User: What chemical problem does a binder face on the DUF4913 domain-containing protein from an unclassified Arthrobacter?

Reply: The site is mostly helical and mixes nonpolar and aromatic side chains with charged ones. A binder has to cover the oily surface without burying charges that lack a partner. The structures and binding effects here are all model predictions, not experimental findings.

User: Here is the target: MVYSSAVEFFADLLAQSYVREVNEGAAYAWCPEWYKHPEALIRMEAIWRAWEHLRLEPALGISTWWLNHADPHMRTLMDKEGPFKKCAYDGHKTPAPGKTALPHKTPEAGIFD

And the starting minibinder: GKERALRRFMRANAEEYRENRAELEEYARSILPESEESAELVASAIRTILTYKYERMKRYIEENGLEDKLEELKEFVRELQ

Computed backbone of the complex, before any changes:
Amino acid sequence: MVYSSAVEFFADLLAQSYVREVNEGAAYAWCPEWYKHPEALIRMEAIWRAWEHLRLEPALGISTWWLNHADPHMRTLMDKEGPFKKCAYDGHKTPAPGKTALPHKTPEAGIFD
Amino acid sequence: GKERALRRFMRANAEEYRENRAELEEYARSILPESEESAELVASAIRTILTYKYERMKRYIEENGLEDKLEELKEFVRELQ
């Protein structure tokens, strides 16, 4: 592997690959403490591990990585309505209790027997 | 003095690390299959959290002229793992 950690991968490759305006009024959002978001941690591992594999594919690997792995994940993360929506330039905002999942109600057991 | 403040800062960061790690582990348990690959991925993500906490505490040491405490910090972080 070229990178020994997701930290190195992000700092040395991914952050340079997605230079966007992310301040108030911008089209994109980013949390400077992205690692405090479990979704971002897992997506970052996926982007990194896909890069380590696909960089070895000679003709289409990098294009496949961009189109199928990097762009979809980064588009989700940087969406103004995405996981970083509540975060400001001054740091990570912890979700309120009860706001850590989509709303749901568990169906009553035995209804579908 | 400064050493007491450092140790208080280190303990606060350890608490934050544990909370961050617990949130990650709960999230991962809900979306990843039980497998060696999932366990390795989660371990890698935990290492990311710890790396940022280490860097934060190391910077505090450097900013406060406490470089003689760097080995104490390294041992502290190793015990958090």
């Amino acid at each position: 592997m070229v990178y020994s950690s997701a930290v190195e991968f992000f700092a040395d490759l991914l952050a340079q690959s997605y230079v966007r305006e992310v301040n108030e009024g911008a089209a994109y959002a980013w949390c400077p403490e992205w690692y405090k978001h479990p979704e971002a941690l897992i997506r970052m591992e996926a982007i990194w591990r896909a890069w380590e594999h696909l960089r070895l594919e000679p003709a289409l690997g990098i294009s496949t990585w961009w189109l199928n792995h990097a762009d979809p994940h980064m588009r989700t993360l940087m969406d103004k309505e995405g996981p970083f929506k509540k975060c400001a330039y001054d740091g990570h905002k912890t979700p309120a209790p009860g706001k850590t999942a989509l709303p749901h109600k568990t169906p009553e057991a035995g209804i579908f027997d | 003095g400064k050493e007491r403040a450092l140790r208080r800062f280190m303990r606060a960061n350890a608490e934050e690390y544990r909370e961050n790690r617990a949130e990650l582990e709960e999230y991962a348990r809900s979306i990843l299959p039980e497998s060696e690959e999932s366990a390795e991925l989660v371990a890698s993500a935990i290492r990311t959290i710890l790396t940022y906490k280490y860097e934060r505490m190391k910077r505090y040491i450097e900013e406060n002229g406490l470089e003689d405490k760097l080995e104490e910090l390294k041992e502290f972080v190793r015990e958090l793992q």

In the binder's first helix, N20 rests against the target's K36. What does N to L at position 20 do?

Reply: This mutant scores far above the start and becomes the parent, the design that new replacements are made on and compared with. L20 still lies against K36, which gains a salt bridge from the binder's E16. Leucine probably suits lysine's hydrocarbon stem, and it also favors a helix more than asparagine does.

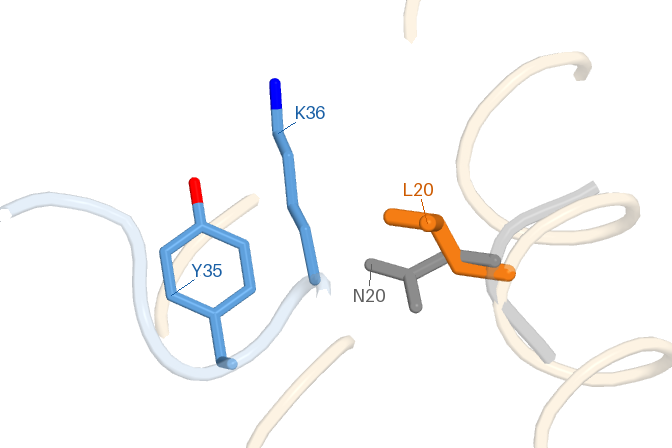
N to L at position 20 beside the target's Y35 and K36, with the old side chain gray, the new one orange and target residues blue. Each close-up shows one of several predicted models, with close polar atoms joined by dashes; the text goes by what most predictions agree on, which may be fewer bonds.

User: In the second helix, Y52 touches the target's V7, W34 and Y35 and hydrogen-bonds to W34. What about Y to W at position 52?

Reply: It scores far below the parent, and no reliable bound arrangement emerges. Tryptophan is bulkier and lacks the hydroxyl, so it may fit this spot poorly.

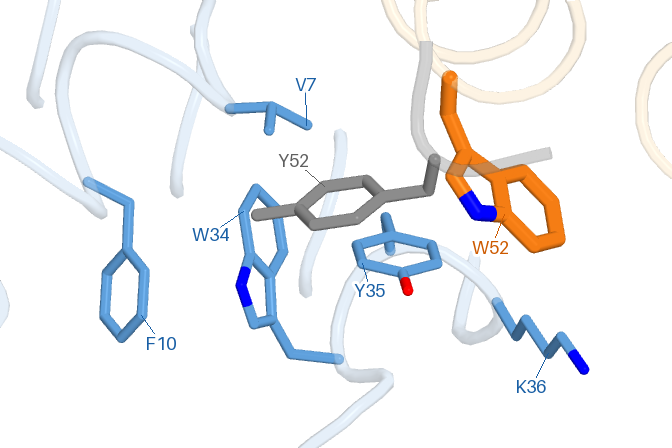
Y to W at position 52, with the target's V7, F10, W34, Y35 and K36.

User: The binder's I49 leans on the target's L41. How does I to V at position 49 fare?

Reply: The two score about level, so isoleucine stays. Valine still reaches L41, which suggests the extra carbon adds little.

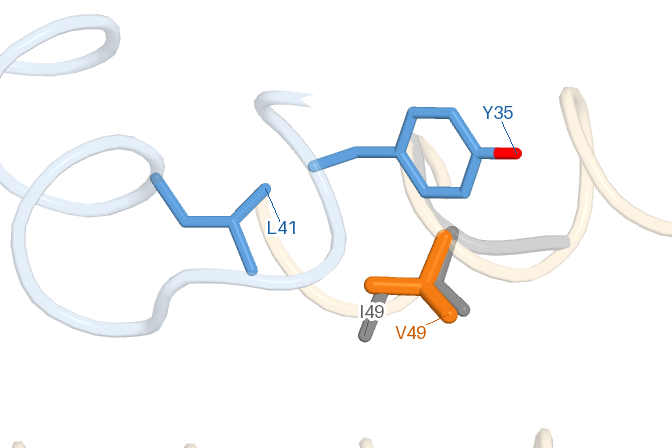
I to V at position 49 near the target's Y35 and L41.

User: L24, in the first helix, nestles among the target's P38, L41 and I42. And L to V at position 24?

Reply: The mutant scores far below the parent, with no dependable placement on the target. Valine is nonpolar too, but it is shorter and probably cannot fill the same space.

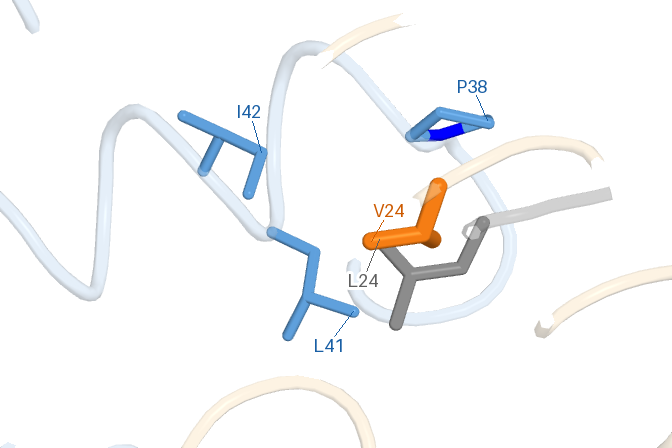
L to V at position 24, facing the target's P38, L41 and I42.

User: The second helix sets T48 against the target's V7, W34 and L41. What follows from T to R at position 48?

Reply: Arginine scores far below threonine, and the model cannot settle on a complex. A long, charged side chain is likely hard to house among these nonpolar neighbors.

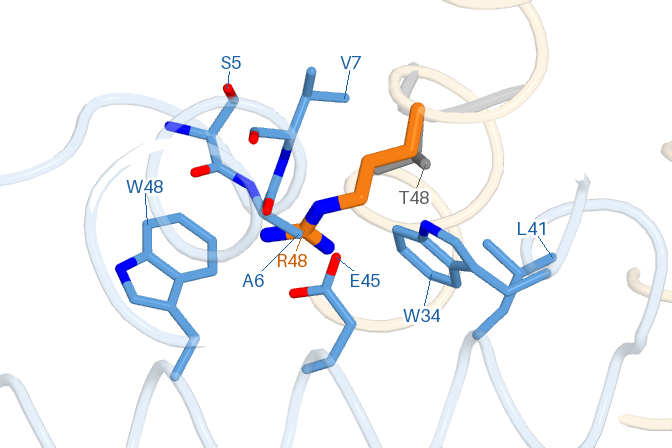
T to R at position 48, laid onto the parent's pose, with target residues including V7, W34 and L41.

User: The binder's own L41, also in the second helix, contacts the target's I42 and E45. What about L to M at position 41?

Reply: That scores above the parent and takes its place. M41 lies along the target's R49 instead, while the binder's loop residue L32 now meets I42. Methionine's flexible chain may reach arginine's stem while leaving I42 open to L32.

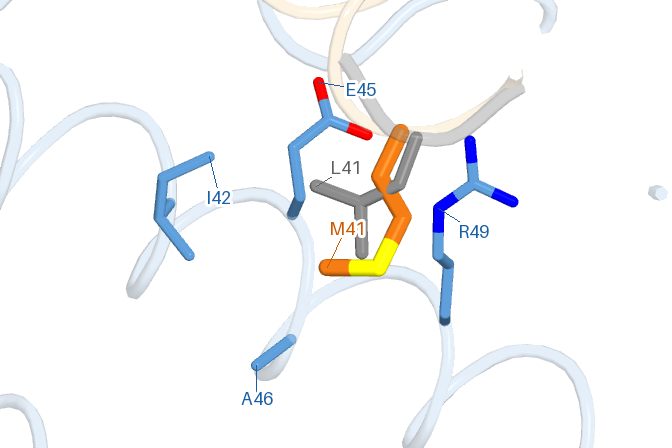
L to M at position 41, with the target's I42, E45, A46 and R49.

User: S35, in the binder's loop, has no lasting contact with the target. Does S to T at position 35 matter?

Reply: The score is essentially unchanged, and serine stays. Threonine also makes no steady contact, so its methyl group seems to have nothing to cover.

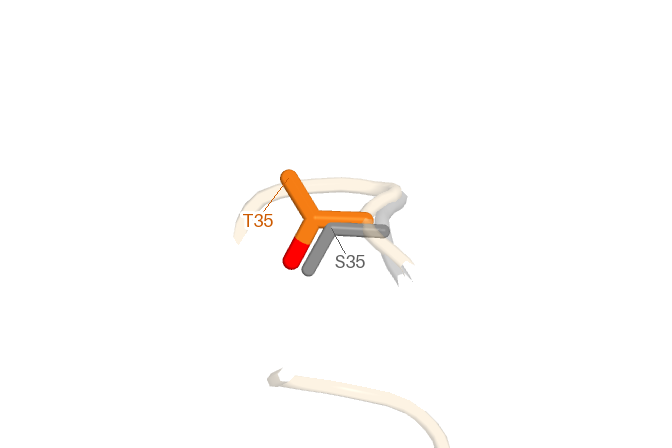
S to T at position 35, with no target residue close enough to draw.

User: The parent's L20 sits against the target's K36. What happens with L to A at position 20?

Reply: Alanine scores far below leucine. It loses hold of K36, the salt bridge from the binder's E16 disappears, and the binder's T48 and T51 leave the target's W34 and V7, respectively. New contacts, from the binder's M41 to A46 and Y52 to K36, do not compensate. Since alanine also favors helices, leucine's advantage probably comes from its nonpolar reach.

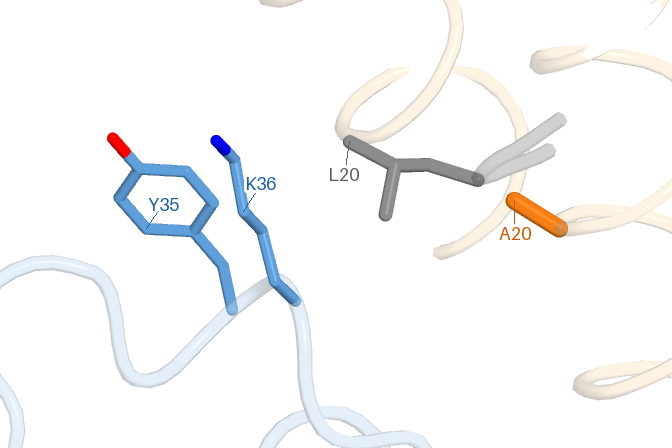
L to A at position 20 beside the target's Y35 and K36.

User: The binder's A45 touches the target's L41 and has a backbone hydrogen bond with the target's E45. How about A to I at position 45?

Reply: It scores far below the parent and yields no trustworthy binding mode. The second helix probably runs too close to the target here to admit a branched side chain.

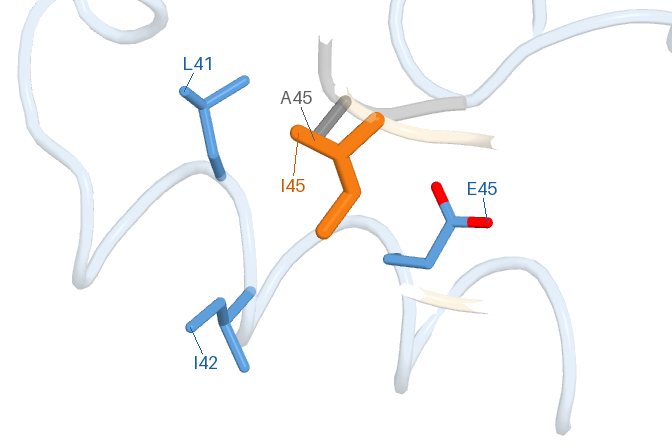
A to I at position 45, with the target's L41, I42 and E45.

User: T51, in the same helix, meets the target's V7. What does T to E at position 51 do?

Reply: Mutant and parent score about the same, so threonine remains. E51 still contacts V7, perhaps through its stem, with the charge out in water.

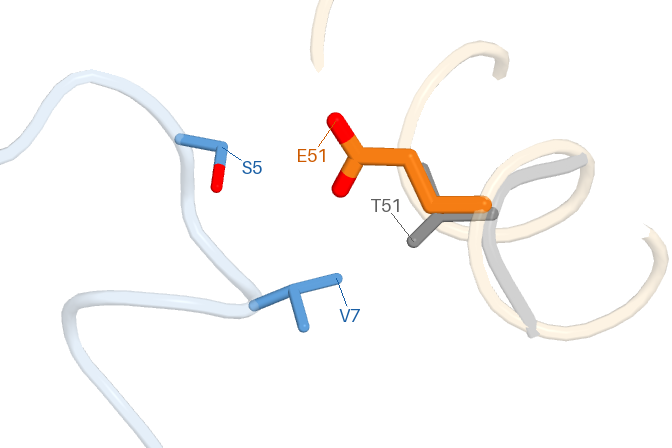
T to E at position 51 near the target's S5 and V7.

User: E19, in the first helix, makes no consistent target contact. And E to R at position 19?

Reply: Reversing the charge leaves the score about even, and the parent stands. R19 only grazes the target's T94. The binder's E23 and L24 lose contact with the target's P38, and the contacts do not explain why that costs so little.

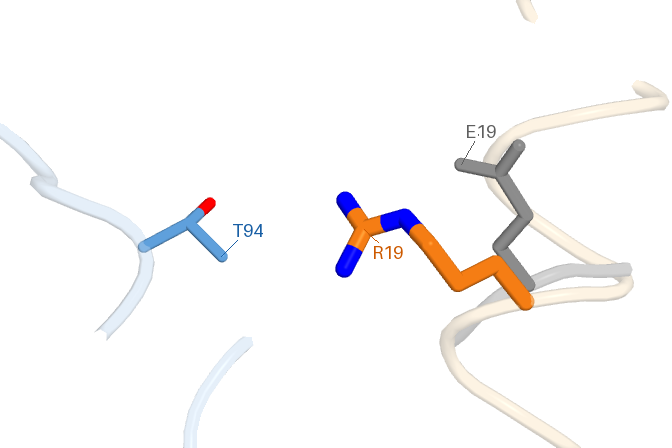
E to R at position 19, with the target's T94.

User: S44, in the second helix, hydrogen-bonds to the target's E45. What about S to Y at position 44?

Reply: Tyrosine scores far below serine. The ring rests on the target's W48, and the binder's E40 gains a salt bridge to the target's R49, but the hydrogen bond to E45 is gone. A small donor close to the helix seems to be worth more than both additions.

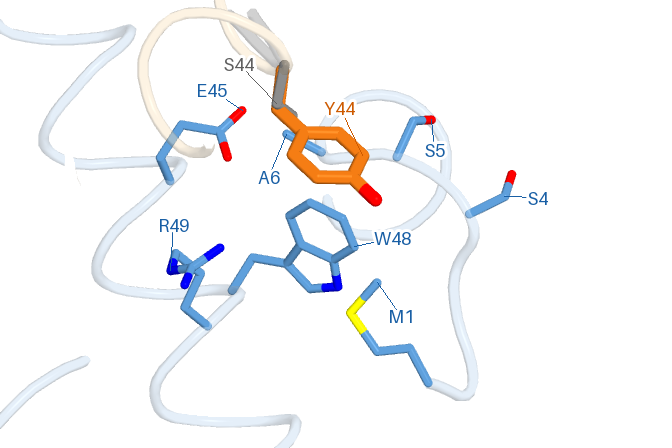
S to Y at position 44, with target residues including E45, W48 and R49.

User: Farther along that helix, Y60 has no stable contact with the target. How does Y to F at position 60 compare?

Reply: It scores on a par with the parent, which is kept. F60 makes no stable contact either, so the hydroxyl appears to contribute little to predicted binding.

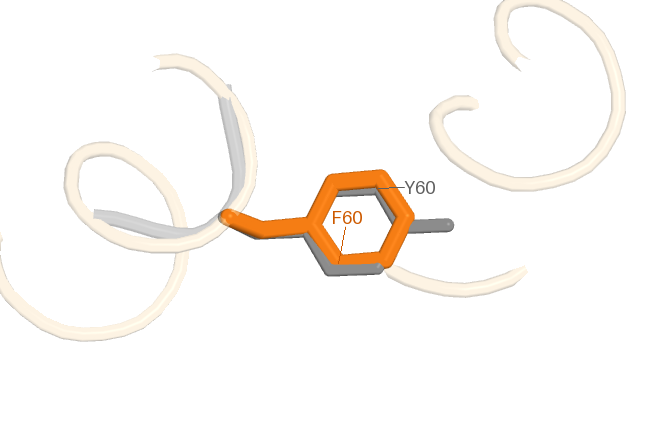
Y to F at position 60, with no target residue close enough to draw.

User: Back to the binder's Y52, with its ring on the target's V7, W34 and Y35 and its hydrogen bond to W34. What does Y to I at position 52 give?

Reply: This mutant scores far below the parent. I52 keeps V7 and Y35 but loses W34 entirely. The binder's E16, E23 and T48 also let go of the target's K36, P38 and W34, respectively, though the binder's A45 now presses on E45. Taken with tryptophan, this suggests the spot needs tyrosine's particular shape and hydroxyl.

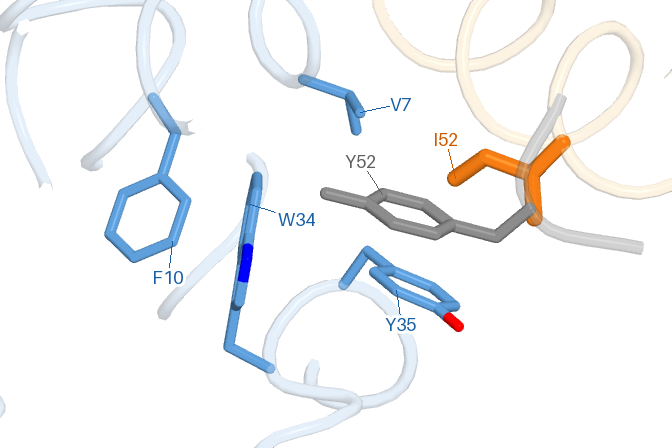
Y to I at position 52, with the target's V7, F10, W34 and Y35.

User: I31, in the first helix, just brushes the target's I42. What about I to V at position 31?

Reply: The score hardly moves, so isoleucine stays. Valine makes no steady target contact, which implies that the light touch matters little.

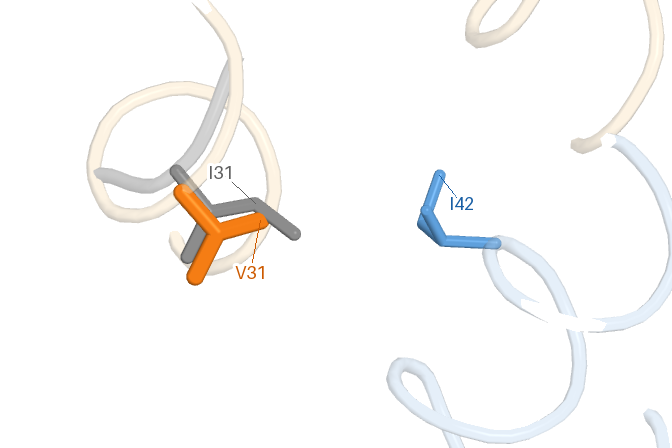
I to V at position 31 near the target's I42.

User: The parent's L24 lies against the target's P38, L41 and I42. How does L to S at position 24 fare?

Reply: Serine scores below leucine and is not kept. It only skims P38 and L41. The binder's A28 and A45 pick up contacts with the target's I42 and E45, respectively, but the binder's L32 leaves I42 and its Y52 loses the hydrogen bond to W34. Like valine, serine probably underfills this patch, though the contacts do not explain why it suffers less.

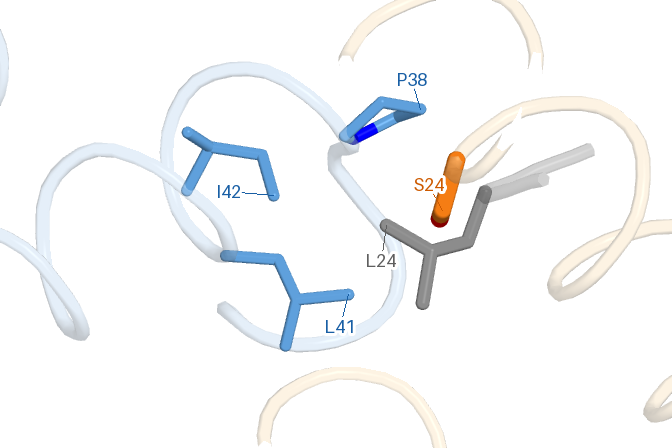
L to S at position 24, facing the target's P38, L41 and I42.

User: Which design is best overall?

Reply: The one carrying N to L at position 20 and L to M at position 41. It scores far above the start, and its interface is predicted with confidence.

Its sequence is: GKERALRRFMRANAEEYRELRAELEEYARSILPESEESAEMVASAIRTILTYKYERMKRYIEENGLEDKLEELKEFVRELQ

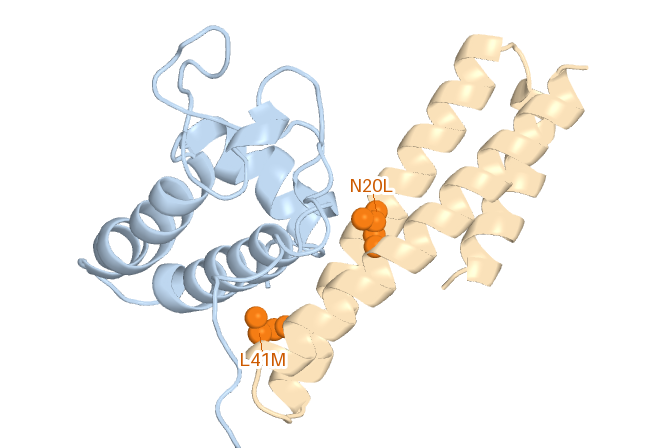
The whole final complex, with the target pale blue, the binder pale orange and the side chains that differ from the start as orange spheres.

User: So what does this target want from a binder?

Reply: The predictions favor nonpolar side chains of well-matched size. On the first helix, that means L20 along the target's K36, with the binder's E16 pairing with the charge, and L24 across the target's P38, L41 and I42. On the second, they favor M41 against the target's R49, small S44 and A45 by the target's E45, and compact T48 against the target's V7, W34 and L41. Position 52 prefers tyrosine, which both covers the target's W34 and hydrogen-bonds to it.

Binder positions 19, 31, 35, 49, 51 and 60 each tolerate the one replacement tried. The predictions argue against shortening the leucines at 20 and 24, adding bulk at 44 or 45, putting a long charged side chain at 48, and trading the tyrosine at 52 for a larger ring or an aliphatic chain.